The binder, a nanobody, covers a largely hydrophobic surface of a nucleotidyltransferase, where a helix lies alongside several strands and charged side chains line the rim. The target sequence may represent one domain of the protein.

Target: MNWVVTGSLGFALQGVPVEPHDIDIQTDKEGAYEIERLFSEFVIKKVTFSSTEKIRSHFGALMIDGIKVEIMGDIQKKVNDEWEPPVDINRYKRFVQIEGMKIPVLDLEL

Starting nanobody: DVQLQESGGGLVQAGGSLRLSCAASGSLLSFLIIGWWRQAPGKEREFVARILLGIFRTLADSVKGRFTISIDSAENTLALQMNRLKPEDTAVYYCFAASGSEYWGQGTQVTVSS

The predicted pose of the binder on its target:
């Protein structure tokens, strides 16, 4: 499965001085539904296609130990009144080493 | 695809310690869930400890304060340090990993004598 941590935790893992409270996960559509299945006991919002004026994705949410985890599959943003293709997380993935673990994050220097 | 192999089980007296290890044929660092489950004779398999999203370490209430879960990056192994063991900890201990697909080890026996 192809996934990355993004949002404030992704920034903090890459050295930005921010205090993360939530975890944001970007993946593809299939990954979003697999995460929902695998973490089904923690689901607070089932994965479904969701859209605002500027951002759309296959969106869901988990609650783990009081911490919200948001999942975005095939996230797209609208630029110049047109939806761009889903963000290519493979192209912008990097790894951060913590306690012997390599955590995939979305590169800050996009 | 991924193969998991547990080691470090055995016989120990109550109050003693054991350290379990789980080796993986692929990188443990890429799993959404990695952890330990156990099954005592005549009981269902139960959760012991896990690392979620590489960040959250959670333990079953029955082992909090006694067990510690960790990853050894140099050896690419998942470890369970078990201290102050009780006869109730007697079970087969399974390594588990998931990242879309779910993988189980063959299990290692832990026996705690009174």
């Amino acid at each position: 499965m192809n996934w990355v941590v993004t949002g404030s935790l992704g920034f903090a893992l890459q050295g930005v001085p921010v205090e993360p409270h939530d975890i944001d996960i970007q993946t593809d559509k299939e990954g979003a539904y697999e995460i929902e299945r695998l973490f089904s006991e923690f689901v607070i919002k089932k994965v479904t296609f969701s859209s605002t004026e500027k951002i759309r994705s296959h969106f869901g949410a988990l609650m783990i130990d009081g911490i919200k985890v948001e999942i975005m599959g095939d996230i797209q943003k609208k630029v110049n009144d047109e939806w761009e293709p889903p963000v290519d997380i493979n192209r912008y993935k990097r790894f951060v080493q913590i306690e012997g673990m390599k955590i995939p994050v979305l590169d800050l220097e996009l | 695809d991924v193969q998991l192999q547990e080691s470090g089980g055995g016989l120990v007296q109550a109050g003693g310690s054991l350290r379990l290890s789980c080796a993986a044929s692929g990188s443990l660092l890429s799993f959404l869930i990695i952890g330990w489950w156990r099954q005592a004779p005549g009981k269902e398999r139960e959760f012991v400890a896990r690392i979620l999203l590489g960040i959250f370490r959670t333990l079953a209430d029955s082992v909090k304060g006694r067990f510690t879960i960790s990853i050894d990056s140099a050896e690419n192994t998942l470890a369970l340090q078990m201290n102050r063991l009780k006869p109730e900890d007697t079970a087969v201990y399974y390594c588990f990993a998931a990242s879309g697909s779910e993988y189980w080890g063959q299990g290692t026996q832990v026996t705690v004598s009174s």

All structures and binding outcomes here are in silico predictions, not measurements. Each candidate makes one or more swaps in the template, meaning the best binder so far.

The binder with p.Ser99Gly, in CDR3, is predicted to bind about as avidly as the template. Serine and glycine both only graze target Met1 and Leu38. Neighboring binder Gly100 loses its backbone hydrogen bond to target Arg37 at no evident cost. The swap is not kept.

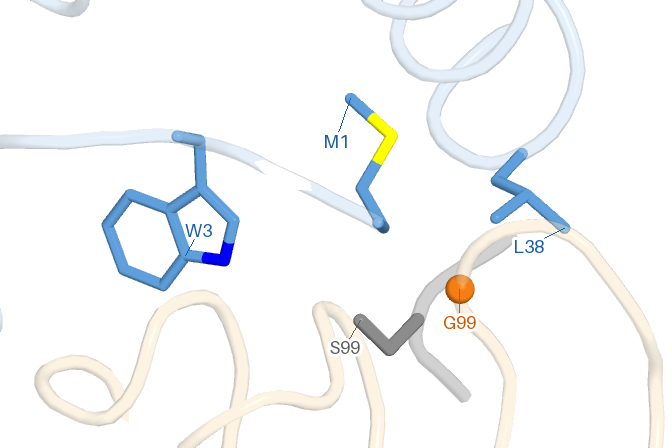
The p.Ser99Gly site, with the old residue in gray, the new one in orange and target Met1, Trp3 and Leu38 in blue. In every panel, a dashed line is a polar contact in that particular model; some don't hold up in repeat predictions, and the text doesn't count them.

In CDR2, p.Leu53Phe is predicted to make the binder far more potent at binding. Leucine rests against target Phe39, whereas phenylalanine also reaches Trp3, Ile25, Ile35, Leu62, Ile64 and Val69. The larger ring probably fills a hydrophobic pocket between helix and strands that leucine leaves partly empty. This candidate becomes the template.

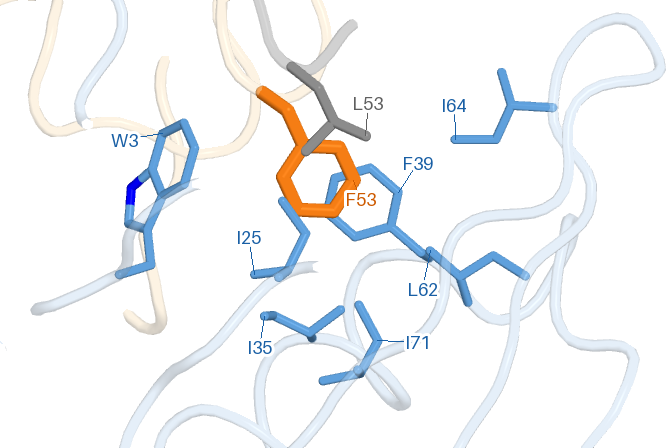
The p.Leu53Phe site among target Trp3, Ile25, Ile35, Phe39, Leu62 and Ile64.

The candidate with p.Phe56Asn, also in CDR2, is expected to underperform the template by a wide margin. Phenylalanine lies against target Ile23, Ile64, Ile67 and Val69, a greasy patch that a small polar amide would probably cover poorly. The new complex cannot be placed reliably, so the contacts of asparagine are unknown. Phe56 stays.

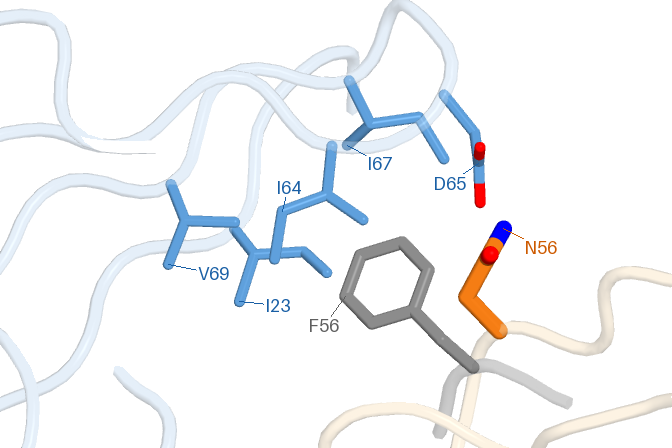
The p.Phe56Asn site with target Ile23, Ile64, Asp65, Ile67 and Val69.

With p.Thr58Gln in CDR2, the binder is expected to bind more tightly. Threonine hardly reaches Asp65 in a target loop, while the longer glutamine donates a hydrogen bond to it, which plausibly explains the gain. The swap joins the template.

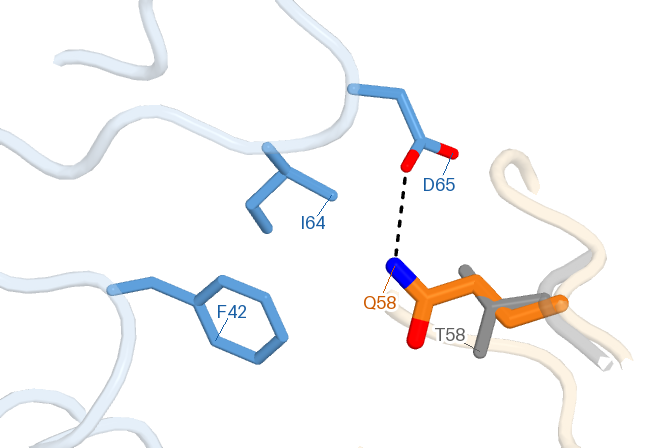
The p.Thr58Gln site beside target Phe42, Ile64 and Asp65.

The binder with p.Ile33Met, in CDR1, should bind about as avidly as the template, by prediction. Isoleucine touches target Phe39, and the flexible methionine adds Leu38. Binder Leu32 also meets target Leu38, and binder Ser73 hydrogen-bonds to target Gln97, but these additions bring no clear benefit. The template is unchanged.

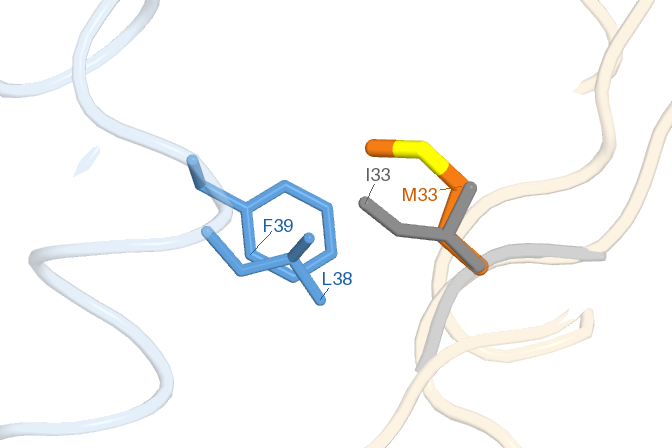
The p.Ile33Met site next to target Leu38 and Phe39.

The CDR2 swap p.Arg50Asn is modelled as leaving the binder far less potent at binding. Arginine forms a salt bridge with target Glu41, while the short, neutral asparagine finds no lasting partner. Losing that charge pair is the likely cause, though binder Phe53, Phe56 and Ala98 also shed some packing. Arg50 is retained.

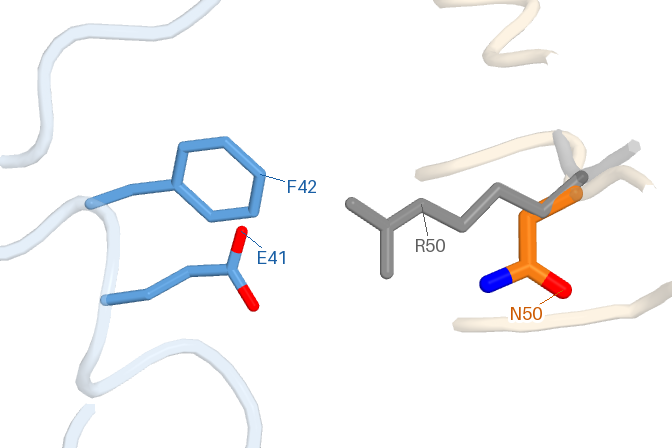
The p.Arg50Asn site facing target Glu41 and Phe42.

The candidate with p.Gln58Lys is predicted to fall far short of the template. The hydrogen bond to target Asp65 disappears, and lysine settles on nothing in its place. Although its charge complements aspartate, this site seems to depend more on the geometry of the glutamine amide. Gln58 stays.

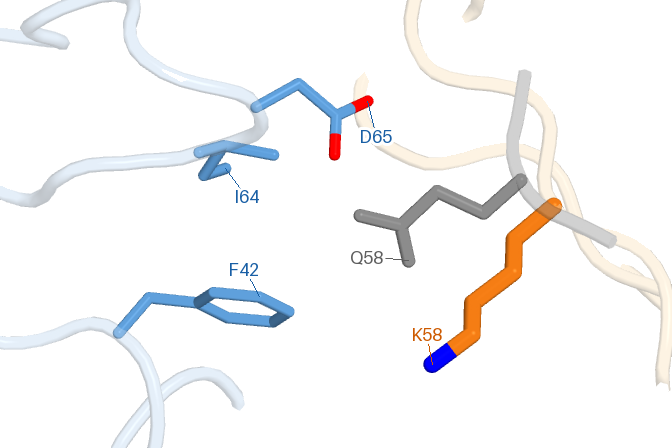
The p.Gln58Lys site with target Phe42, Ile64 and Asp65.

With p.Leu32Phe, p.Phe56Ile and p.Ala98Arg, one in each CDR, the binder is expected to bind much less tightly. Phe32 keeps leucine's contacts with target Met1, Trp3, Ile35 and Phe39, and Arg98 still meets target Leu38. The smaller Ile56 holds target Ile23 and Ile64 but gives up Asp65, Ile67 and Val69. The bridge from binder Arg50 to target Glu41 also breaks. No single swap can be blamed, and none is kept.

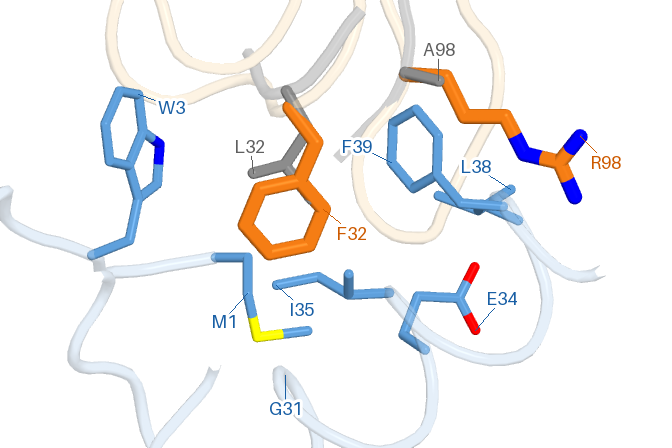
The p.Leu32Phe and p.Ala98Arg sites with target Met1, Trp3, Glu34, Ile35, Leu38 and Phe39.

The binder with p.Leu29Gly and p.Ile33Leu in CDR1 and p.Leu52Phe in CDR2 is predicted to bind far less avidly. Gly29 only skims the surface where leucine lay against target Met101 and Lys102, and Leu33 loses hold of target Phe39. Phe52 meets the same target residues as leucine: Phe39, Phe42 and Ile64. Thinner CDR1 packing may be responsible, but the effects cannot be separated. The template stands.

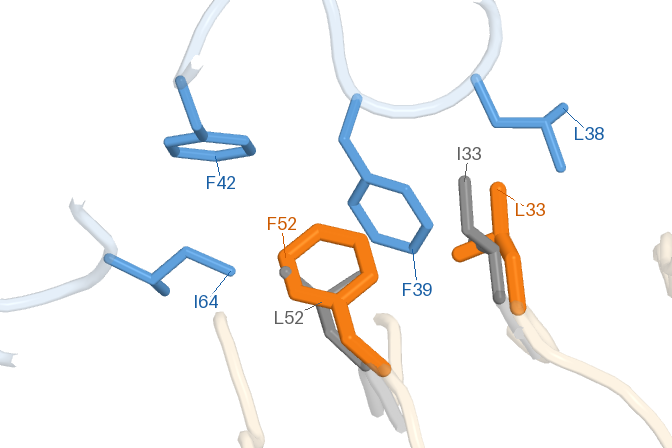
The p.Leu52Phe and p.Ile33Leu sites near target Leu38, Phe39, Phe42 and Ile64.

Together, p.Leu29Phe, p.Gly54Leu and p.Ala98Leu are expected to render the binder far less potent at binding. Phe29 keeps target Met101 and Lys102, Leu98 keeps target Leu38, and Leu54 in CDR2 presses on target Trp3 and Ile103, which glycine only brushes. However, binder Gly100 and Glu102 lose their hydrogen bond and salt bridge to target Arg37. The combined bulk may shift how the loops sit. All three swaps are dropped.

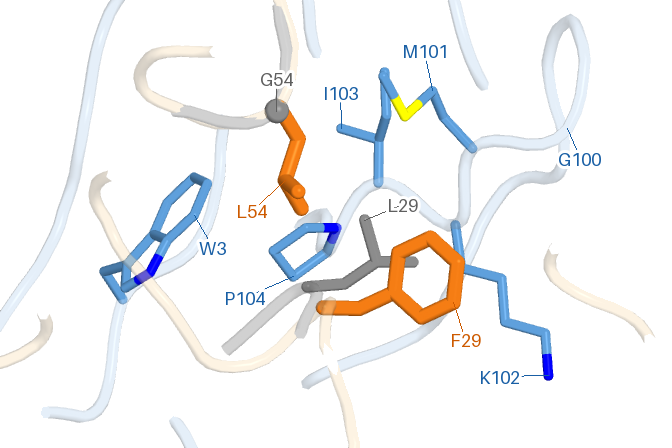
The p.Gly54Leu and p.Leu29Phe sites with target Trp3, Met101, Lys102 and Ile103.

The candidate with p.Leu29Asp, p.Ile33Met and p.Glu102Asp is predicted to outbind the template. Asp29 gives up target Met101 but forms a salt bridge with target Lys102. In CDR3, binder Asp102 preserves the bridge to target Arg37, although binder Gly100 loses its hydrogen bond there. Met33 adds target Leu38, as do binder Leu32 and Phe96. Since methionine alone made little difference earlier, the new charge pair is a plausible contributor, but it is not tested separately. All three swaps enter the template.

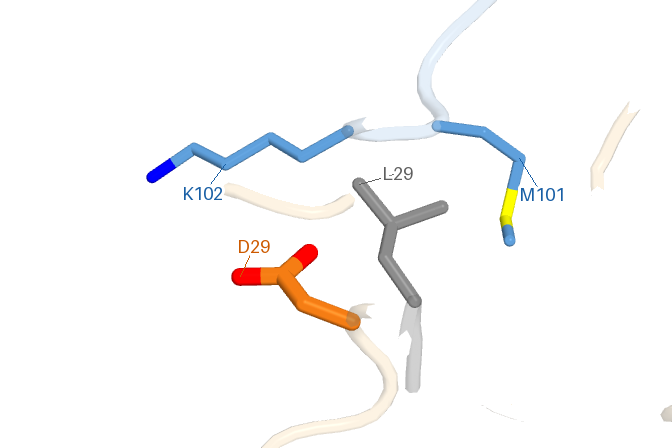
The p.Leu29Asp site beside target Met101 and Lys102.

With p.Leu52Ile, the binder is expected to bind about as tightly. Isoleucine, branched closer to the backbone, keeps target Phe39 and Phe42 but loses Ile64, and binder Phe53 also loses some packing. Either aliphatic side chain seems adequate against these rings. The template keeps leucine.

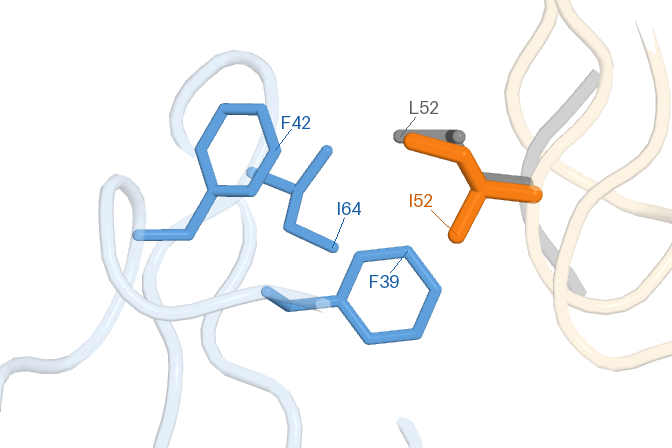
The p.Leu52Ile site against target Phe39, Phe42 and Ile64.

The binder with p.Gln58Thr, a return to the starting residue, is predicted to bind far less avidly. The hydrogen bond to target Asp65 fades to a glancing contact, and binder Phe56 loses touch with the same aspartate. This supports the idea that glutamine's reach matters, and Gln58 remains.

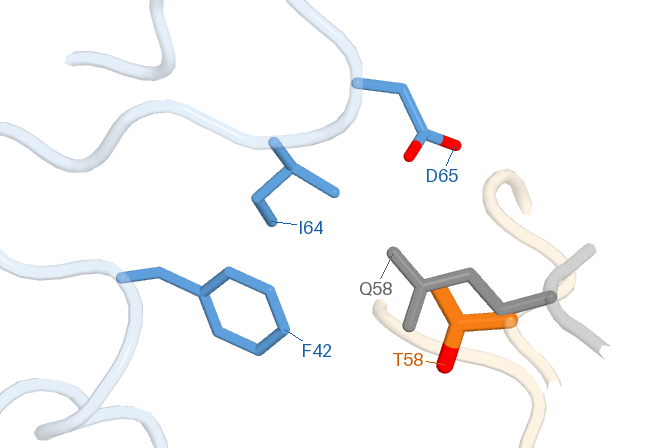
The p.Gln58Thr site near target Phe42, Ile64 and Asp65.

In CDR1, p.Phe31Trp is modelled as leaving the binder about equally potent at binding. Either ring makes only marginal contact with target Trp3, so the larger one probably buries little extra surface. The swap is not adopted.

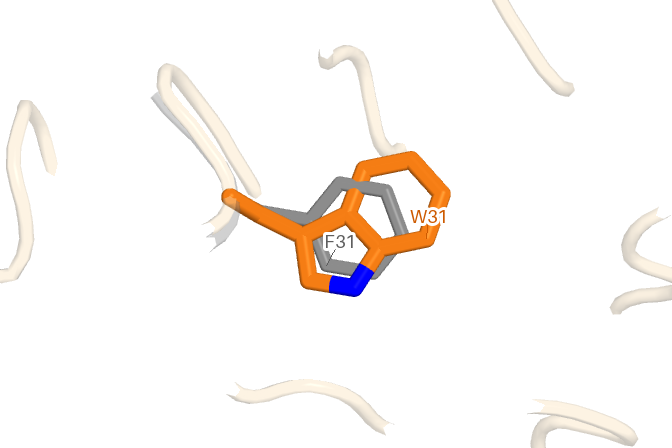
The p.Phe31Trp site, with no target residue near enough to be drawn.

The candidate with p.Ala98Lys is expected to underperform the template badly. Lysine keeps alanine's contact with target Leu38 and gains a salt bridge to target Glu34, but it also brings positive charge close to target Arg37. Binder Asp102 loses its bridge to that arginine, and binder Phe96 leaves target Leu38. Repulsion and crowding probably outweigh the new pairing. Ala98 stays.

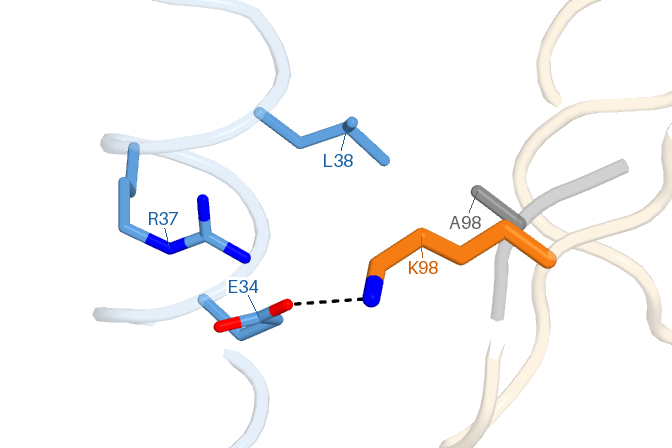
The p.Ala98Lys site with target Glu34, Arg37 and Leu38.

With p.Phe96Val in CDR3, the binder is expected to bind less tightly. The ring rests on target Leu38, which valine appears too short to reach. Binder Met33 also loses that leucine, and the bridge from binder Asp102 to target Arg37 goes, suggesting that the ring helps seat this side of the interface. Phe96 is retained.

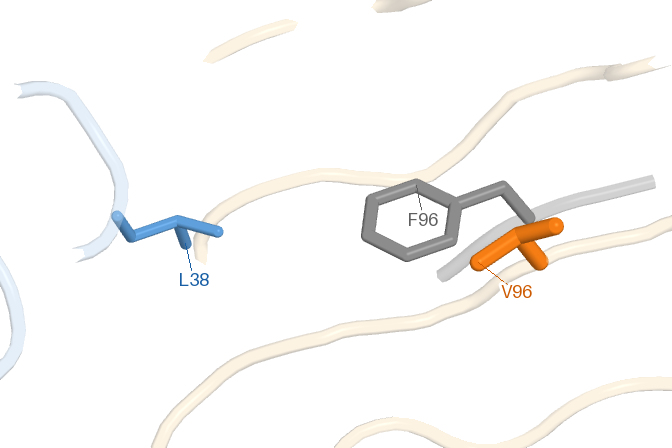
The p.Phe96Val site next to target Leu38.

The binder with p.Ser99Val is predicted to bind about as avidly as the template. Serine only brushes target Met1, while valine forms a backbone-to-backbone hydrogen bond with it. A bond at the end of the target chain may be too exposed to add much. The swap is not carried forward.

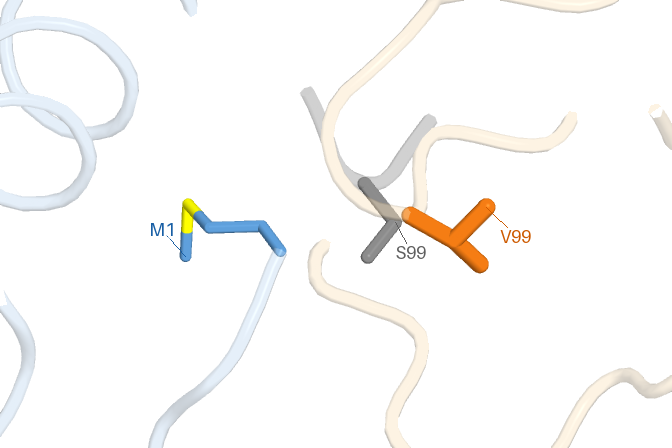
The p.Ser99Val site beside target Met1.

The best design overall carries p.Leu29Asp, p.Ile33Met, p.Leu53Phe, p.Thr58Gln and p.Glu102Asp. It is predicted to bind far better than the starting nanobody, and its interface is modelled with confidence.

Final nanobody: DVQLQESGGGLVQAGGSLRLSCAASGSLDSFLMIGWWRQAPGKEREFVARILFGIFRQLADSVKGRFTISIDSAENTLALQMNRLKPEDTAVYYCFAASGSDYWGQGTQVTVSS

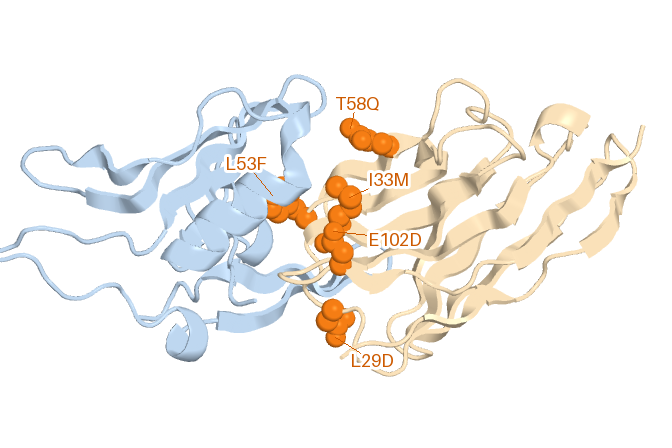
The whole final complex, with the target in pale blue, the binder in pale orange and side chains that differ from the start as orange spheres.

Against this target, the predictions favor a hydrophobic center built on CDR2, with an aromatic ring at binder position 53 between helix and strands and another at 56 over target Ile23, Ile64, Ile67 and Val69. Binder Leu32, Met33, Leu52 and Phe96 cover the helical face around target Leu38 and Phe39. At the rim, they favor binder Arg50 opposite target Glu41 and binder Gln58 opposite target Asp65. Acidic residues at binder positions 29 and 102 appear to suit target Lys102 and Arg37, respectively, though neither is tested alone.

The single swaps tried at binder positions 31, 33, 52 and 99 make little predicted difference. The predictions argue against shrinking Phe56 or Phe96, removing the charge at 50, or replacing Gln58 with threonine or lysine. They also favor keeping position 98 small, and especially avoiding a positive charge there beside target Arg37.